# Reshaping a nanobody against a plasmid stabilization protein

The nanobody covered a mostly helical face of a plasmid stabilization protein from Hyphomicrobiales, together with part of the neighbouring N-terminal strand. This surface mixed glutamates with aliphatic and aromatic side chains. The structures and effects described here are a structural model's predictions, plausible but never verified by experiment.

Target sequence: MIYYLLPRAEEDIEQIGDYLAERSPPAAARLVEAFHEKWLRLTHFPHLGIEREDIMPGIQHVVVADYVALYRVTEEGIEIVRVFHGHRHITAGHL

Starting nanobody: EVQLVESGGGVVQPGGSLRLSCVASRIILRFYLMAWYRQTPGNQRDWLATIAGRKITIYADSVKGRFTVSRDNAKNTVYLQMNSLRPEDTALYYCRDPNYDYWGQGTLVTVSS

Here is the predicted structure of the unmutated complex.
């Protein structure tokens, strides 16, 4: 099983990383490492996350630092859909 | 199992350029996350740059503006383009995925007149 990011999720992480790198490049690198460590873990434990049927059928979430990552399990593997700051209210329109 | 092979090191004059390569063997998975490090004798390895996916690049302040990390997925290779080299860039250079406990042999870069 592999993981892959949808373009919107990659953009989300890029924006997060750019903001943090402006102040601390090492901290931005560590955060990106933490995201990818979590993605890899999901490839071994696909249903580790919390089901979010309230957003969309088949969507689950996991937490990394102060962020919530939305993902689904597909035939191809773990699909990372979006990454949001943890205080955000997430709806289907955000997808 | 991942084996990483660094190459492209050599001797170059100050102000010169080199491009280092990092090739994964045996792994079908794309290099999604890779980082470059360097080490001088008697010192710990220093983080230089990280690339994740196709867009995310992060650089240590000491190399920002001079070094560029990039990837070629078709060749399963990550590159470090080093420009405006200085004598203090002389080191053994390594690539690795920070989530895996593997270090290669490294590739030596010597910047001297």
């Amino acid at each position: 099983m592999i993981y892959y990011l949808l373009p919107r999720a990659e953009e989300d992480i890029e924006q997060i990383g750019d903001y943090l790198a402006e102040r601390s490049p090492p901290a931005a690198a560590r955060l990106v490492e933490a995201f990818h460590e979590k993605w890899l873990r999901l490839t071994h434990f696909p249903h580790l996350g919390i089901e979010r049927e309230d957003i969309m059928p088949g969507i689950q979430h996991v937490v990394v630092a102060d962020y919530v990552a939305l993902y689904r399990v597909t035939e191809e593997g773990i699909e990372i859909v979006r990454v949001f700051h943890g205080h955000r209210h997430i709806t289907a329109g955000h997808l | 199992e991942v084996q990483l092979v660094e190459s492209g090191g050599g001797v170059v004059q100050p102000g010169g350029s080199l491009r280092l390569s990092c090739v994964a063997s045996r792994i079908i998975l794309r290099f999604y996350l890779m980082a470059w490090y360097r080490q001088t004798p008697g010192n710990q390895r220093d983080w230089l740059a990280t690339i994740a996916g196709r867009k995310i690049t992060i650089y240590a302040d000491s190399v920002k503006g001079r070094f560029t990390v990039s990837r070629d997925n078709a060749k399963n290779t990550v590159y470090l383009q080093m420009n405006s080299l200085r004598p203090e860039d002389t080191a053994l250079y390594y690539c690795r995925d920070p989530n895996y406990d593997y270090w290669g042999q490294g590739t030596l870069v010597t910047v001297s007149s």

Numbering is sequential along each chain rather than by an antibody scheme. Every substitution was made in the binder, on the best design so far, called the baseline.

## Step 1: Arg54 to Ser and Asn99 to Pro

Carrying Arg54 to Ser and Asn99 to Pro, the binder formed a stronger predicted interaction than the starting design. In CDR2, serine traded arginine's salt bridge to target Glu10 for a hydrogen bond, keeping the backbone bond. In CDR3, Pro99 met target His36 instead of Glu37. Binder Lys55 lost its salt bridge to Glu14. Neither substitution could be credited alone, and both entered the baseline.

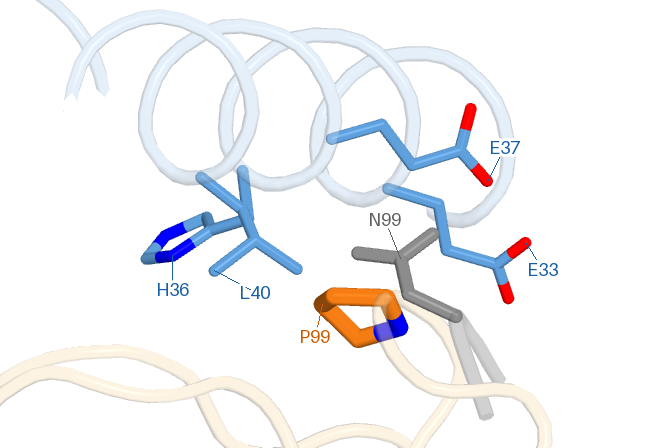
Asn99 to Pro near Glu33, His36, Glu37 and Leu40, with the old side chain gray, the new one orange and target residues blue. Only one of the repeated predictions is pictured each time, with dashes for its possible hydrogen bonds; the discussion ignores those that don't recur across predictions.

## Step 2: Gly53 to Leu and Tyr100 to Phe

With Gly53 to Leu and Tyr100 to Phe, predicted binding fell below the baseline's. Leu53 reached target Leu5 and Glu10, where glycine had only grazed Glu10, and Phe100 kept tyrosine's contact with Leu40. Binder Lys55, however, left Glu14. Extra bulk may have disturbed CDR2, though the two effects were not separated.

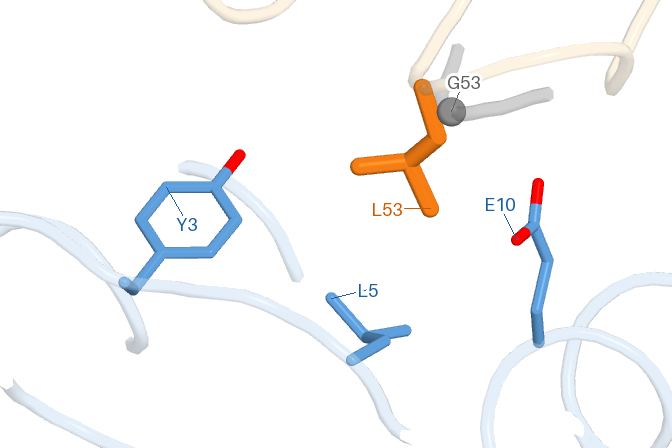
Gly53 to Leu beside target Tyr3, Leu5 and Glu10.

## Step 3: Ile28 to Leu and Ala52 to Ser

In the modelled complex, the Ile28 to Leu, Ala52 to Ser variant bound about as favorably as the baseline. CDR1 residue 28 lost a marginal touch on target Ile2, while Ser52 hydrogen-bonded to the His36 that alanine had rested against. Neither was kept.

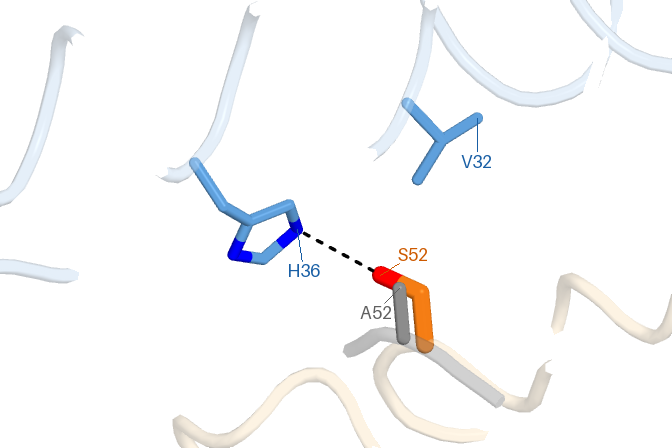
Ala52 to Ser beside target Val32 and His36.

## Step 4: Tyr32 to Leu and Ile58 to Val

The binder received Tyr32 to Leu and Ile58 to Val, and its predicted grip loosened greatly. Leu32 lost tyrosine's contact with target Tyr3. Ile58 had lain across target Pro25, Ala28, Ala29 and Val32, whereas valine only brushed Pro25 and Ala29. Binder Ser54 and Lys55 also released Glu10 and Glu14. Either smaller side chain could have unseated the loop.

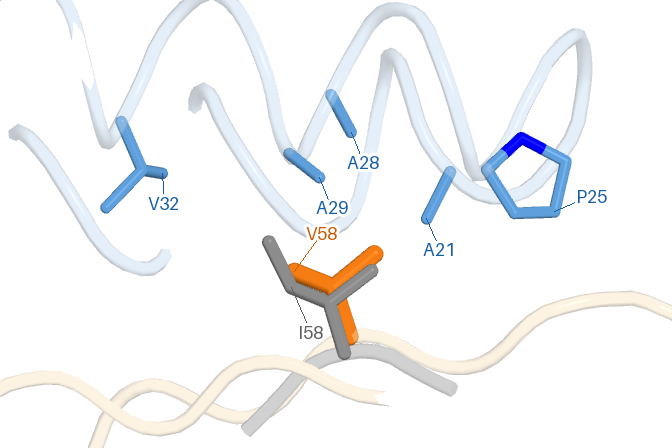
Ile58 to Val among target Ala21, Pro25, Ala28, Ala29 and Val32.

## Step 5: Phe31 to Leu

Phe31 to Leu decreased the predicted affinity. Phenylalanine had leaned on target Tyr3 and Tyr4, with a backbone hydrogen bond to Tyr3, and leucine held nothing steadily. The pose shifted: binder Arg30 and Tyr32 found Glu10, and Tyr32 also met Leu5, but framework Trp47 left Pro25, Pro26 and Ala29. That displacement may have been the cost.

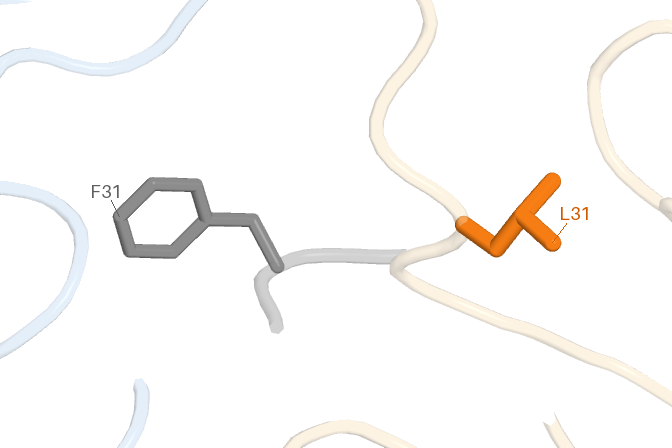
Phe31 to Leu, with the old binder laid onto the new pose.

## Step 6: Phe31 to Asn

According to the prediction, Phe31 to Asn made the binder better at holding the target. Asparagine also gave up Tyr3 and Tyr4, and binder Ile58 slipped off Ala29, so the contacts did not explain the gain. A polar residue might suit this position better when it lies free of the target. Asn31 joined the baseline.

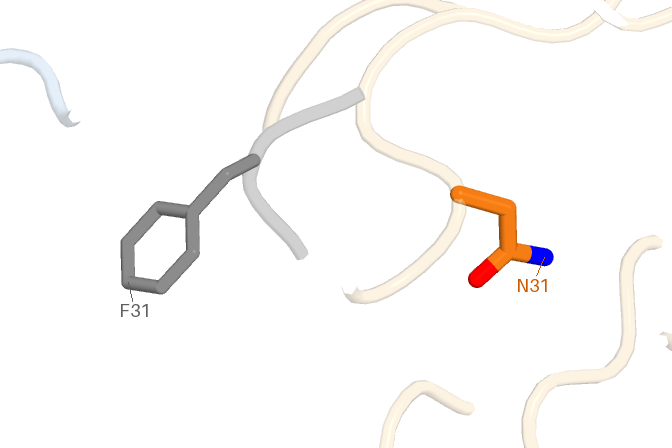
Phe31 to Asn, with the old binder superposed on the new pose.

## Step 7: Tyr59 to Trp

With Tyr59 to Trp in CDR2, the computed interaction was weaker than the baseline's. Both rings only skimmed target Pro25, leaving the loss without an evident cause at the interface.

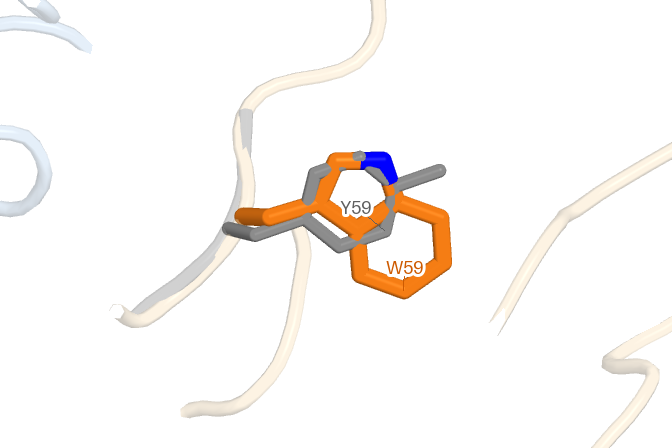
Tyr59 to Trp, with no target residue close enough to draw.

## Step 8: Ala52 to Tyr

The Ala52 to Tyr variant outperformed the baseline in predicted binding. Alanine had scarcely reached target Glu10, Val32 and His36. Tyrosine settled against Leu5, Ile13, Val32 and His36 and hydrogen-bonded to Tyr3 and Trp39, apparently filling a largely hydrophobic pocket between strand and helices. Binder Pro99 also gained Leu40. Tyr52 was carried forward.

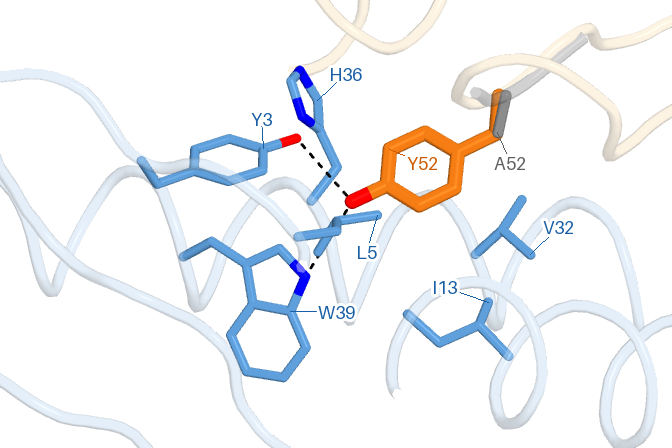
Ala52 to Tyr among target Tyr3, Leu5, Ile13, Val32, His36 and Trp39.

## Step 9: Tyr52 to Phe

In the model, the Tyr52 to Phe variant bound about as well as the baseline. Phenylalanine lost both hydrogen bonds and the Leu5 contact but retained target Ile13, Val32 and His36. Filling the pocket therefore seemed to matter more than the hydroxyl. Tyrosine stayed.

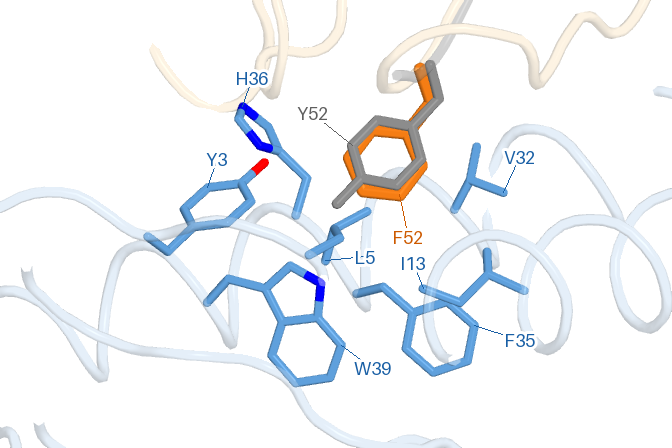
Tyr52 to Phe among target Tyr3, Leu5, Ile13, Val32, Phe35, His36 and Trp39.

## Step 10: Leu33 to Trp and Pro99 to Gly

Leu33 to Trp and Pro99 to Gly together loosened the predicted grip. Tryptophan covered the same target residues as leucine: Val32, Glu33 and His36. Glycine lost proline's contacts with Glu37 and Leu40 and probably made CDR3 more flexible, though crowding by tryptophan could also have contributed.

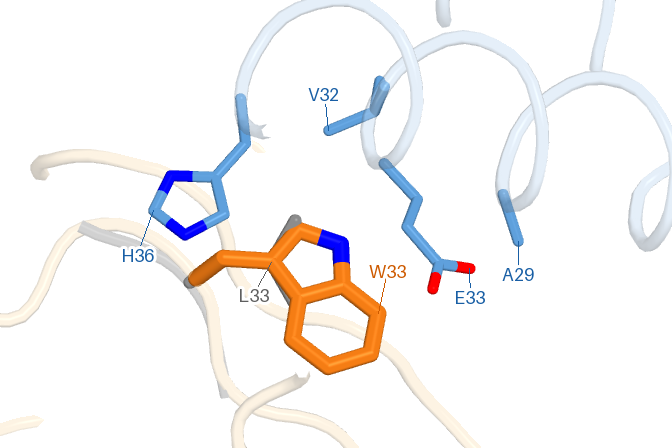
Leu33 to Trp beside target Ala29, Val32, Glu33 and His36.

## Step 11: Thr50 to Leu and Tyr52 to Asp

Thr50 to Leu with Tyr52 to Asp sharply decreased the computed affinity. Leu50 lay against target Ala29, Val32 and Glu33, more extensively than threonine had, but Asp52 retained only His36. Binder Ser54 lost its bonds to Glu10, and Lys55 its salt bridge to Glu14, which had re-formed. A short carboxylate plausibly suited the hydrophobic pocket poorly, although Leu50 was never tested alone.

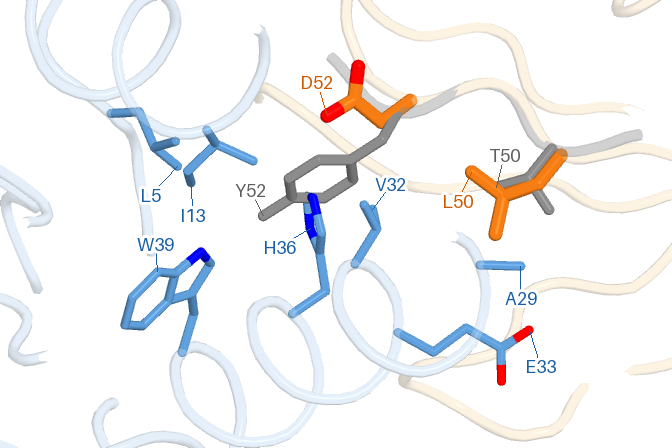
Tyr52 to Asp and Thr50 to Leu near target Leu5, Ile13, Ala29, Val32, Glu33, His36 and Trp39.

## Step 12: Ile58 to Thr

Ile58 to Thr was predicted to make the binder far worse at holding the target. Isoleucine had covered target Pro25, Ala28 and Val32, and with threonine the binder could not be placed reliably. This nonpolar patch presumably needed a larger, hydrophobic partner.

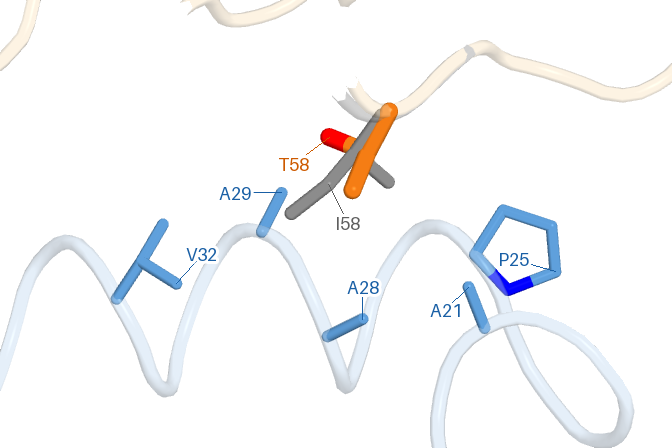
Ile58 to Thr, laid onto the earlier pose, near target Ala21, Pro25, Ala28, Ala29 and Val32.

## Step 13: Ser54 to Gly

Carrying Ser54 to Gly, the binder roughly matched the baseline's predicted interaction. The side-chain hydrogen bond to target Glu10 disappeared while the backbone bond survived, suggesting that the hydroxyl added little. Serine stayed.

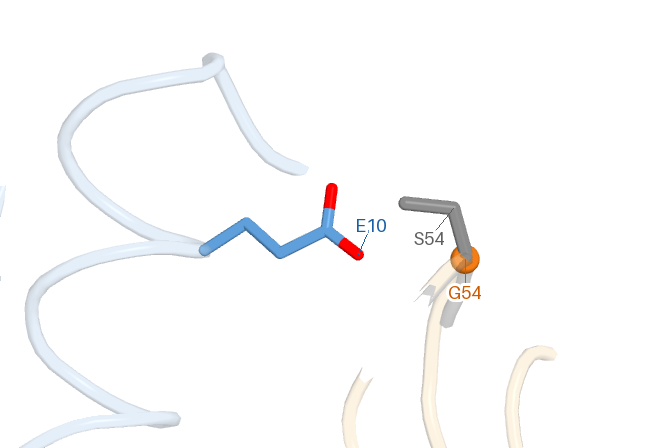
Ser54 to Gly beside target Glu10.

## Step 14: Tyr52 to Phe and Ile58 to Ser

The Tyr52 to Phe, Ile58 to Ser variant fell far short of the baseline in predicted binding. No trustworthy pose emerged to show either residue's contacts. Since Phe52 alone had been tolerated, the likely cause was small, polar Ser58 facing the target's nonpolar patch.

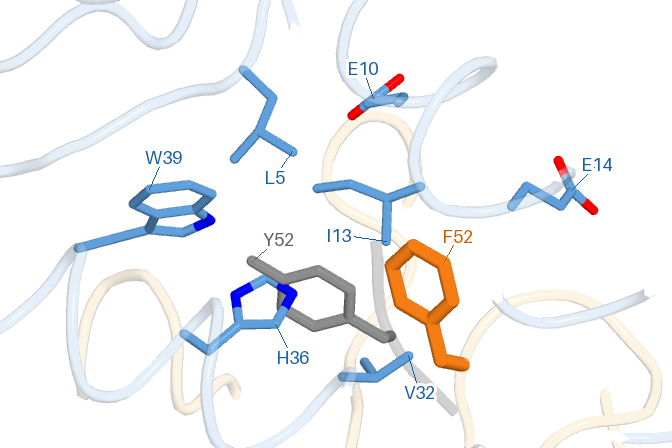
Tyr52 to Phe among target Leu5, Glu10, Ile13, Glu14, Val32, His36 and Trp39.

## Step 15: Lys55 to Arg

In the computed complex, the Lys55 to Arg variant bound about as favorably as the baseline. Arginine packed less against target Glu10 but preserved the backbone bond to it and the salt bridge to Glu14. Either positive side chain appeared to serve, and lysine remained.

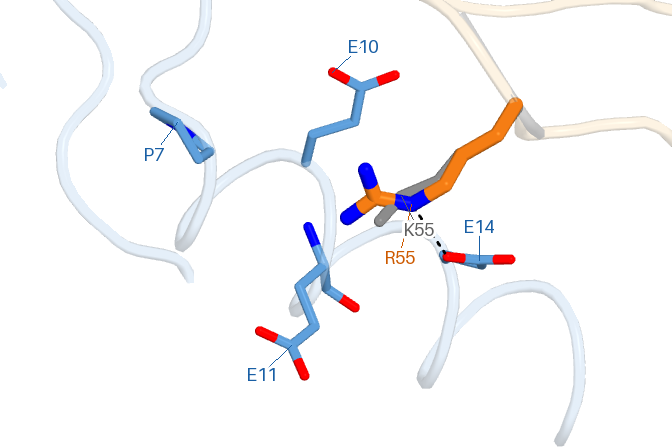
Lys55 to Arg near target Pro7, Glu10, Glu11 and Glu14.

## Step 16: Arg30 to Trp and Tyr52 to Met

Arg30 to Trp and Tyr52 to Met left the predicted grip essentially as it was. Residue 30 lost a faint contact with target Ile2. Methionine dropped tyrosine's hydrogen bonds but contacted Leu5, Ile13, Val32, Phe35 and His36, again suggesting that hydrophobic bulk sufficed. Binder Tyr32 gained His36 and Leu40, and Ile56 gained Glu10. The pair was not kept.

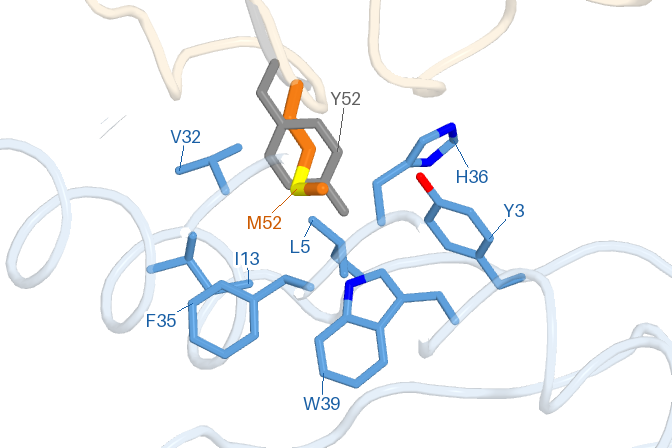
Tyr52 to Met among target Tyr3, Leu5, Ile13, Val32, Phe35, His36 and Trp39.

## Step 17: Leu33 to Arg

Leu33 to Arg greatly decreased the predicted affinity, and the binder's placement became uncertain. Leucine had sat against target Val32, Glu33 and His36. Despite the nearby glutamate, this site probably could not accommodate a long, charged side chain.

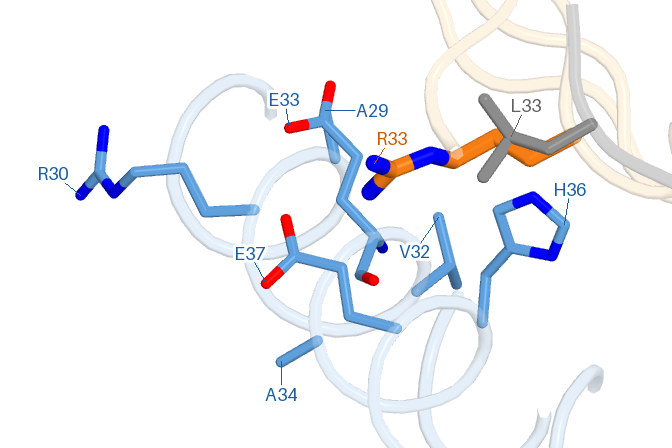
Leu33 to Arg, laid onto the earlier pose, near target Ala29, Arg30, Val32, Glu33, Ala34, His36 and Glu37.

## Step 18: Tyr59 to Phe

By the prediction, Tyr59 to Phe made the binder no better or worse at holding the target. The slight touch on target Pro25 persisted, and the hydroxyl seemed dispensable. The baseline stood.

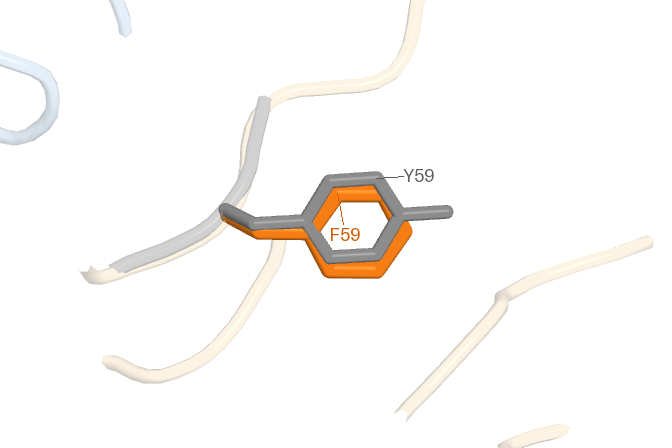
Tyr59 to Phe, with no target residue near enough to show.

## The resulting design and what the target favors

The best design came from step 8 and carried Phe31 to Asn, Ala52 to Tyr, Arg54 to Ser and Asn99 to Pro. Its predicted binding was far better than the starting nanobody's, with a confidently modelled interface.

Final nanobody: EVQLVESGGGVVQPGGSLRLSCVASRIILRNYLMAWYRQTPGNQRDWLATIYGSKITIYADSVKGRFTVSRDNAKNTVYLQMNSLRPEDTALYYCRDPPYDYWGQGTLVTVSS

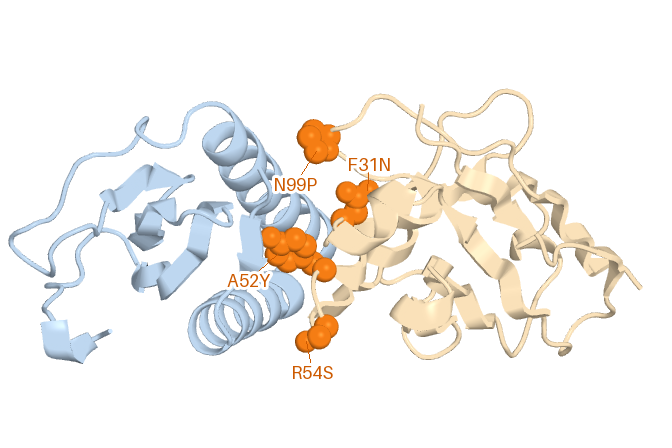
The final complex, with the target pale blue, the binder pale orange and the side chains that differ from the start as orange spheres.

The predictions favored three hydrophobic anchors on the binder. Position 52 needed a sizeable, uncharged side chain against target Ile13, Val32 and His36: tyrosine, phenylalanine or, in a paired substitution, methionine. Ile58 suited the Pro25, Ala28 and Val32 patch, and Leu33 suited Val32, Glu33 and His36.

Around these, the favored design placed binder Trp47 on target Pro25, Pro26 and Ala29, Tyr32 on Tyr3 and Leu5, Ile56 on Ile13 and Glu14, and Pro98 and Pro99 along the helix from Glu33 to Leu40. The target's Glu10 and Glu14 were served by CDR2 backbone hydrogen bonds, with serine or glycine at 54 and lysine or arginine at 55. Asparagine was preferred at 31, despite making no steady contact.

The predictions argued most strongly against smaller or polar residues at 58, arginine at 33 and, from a paired substitution only, aspartate at 52. Leucine at 31 and tryptophan at 59 were also best avoided.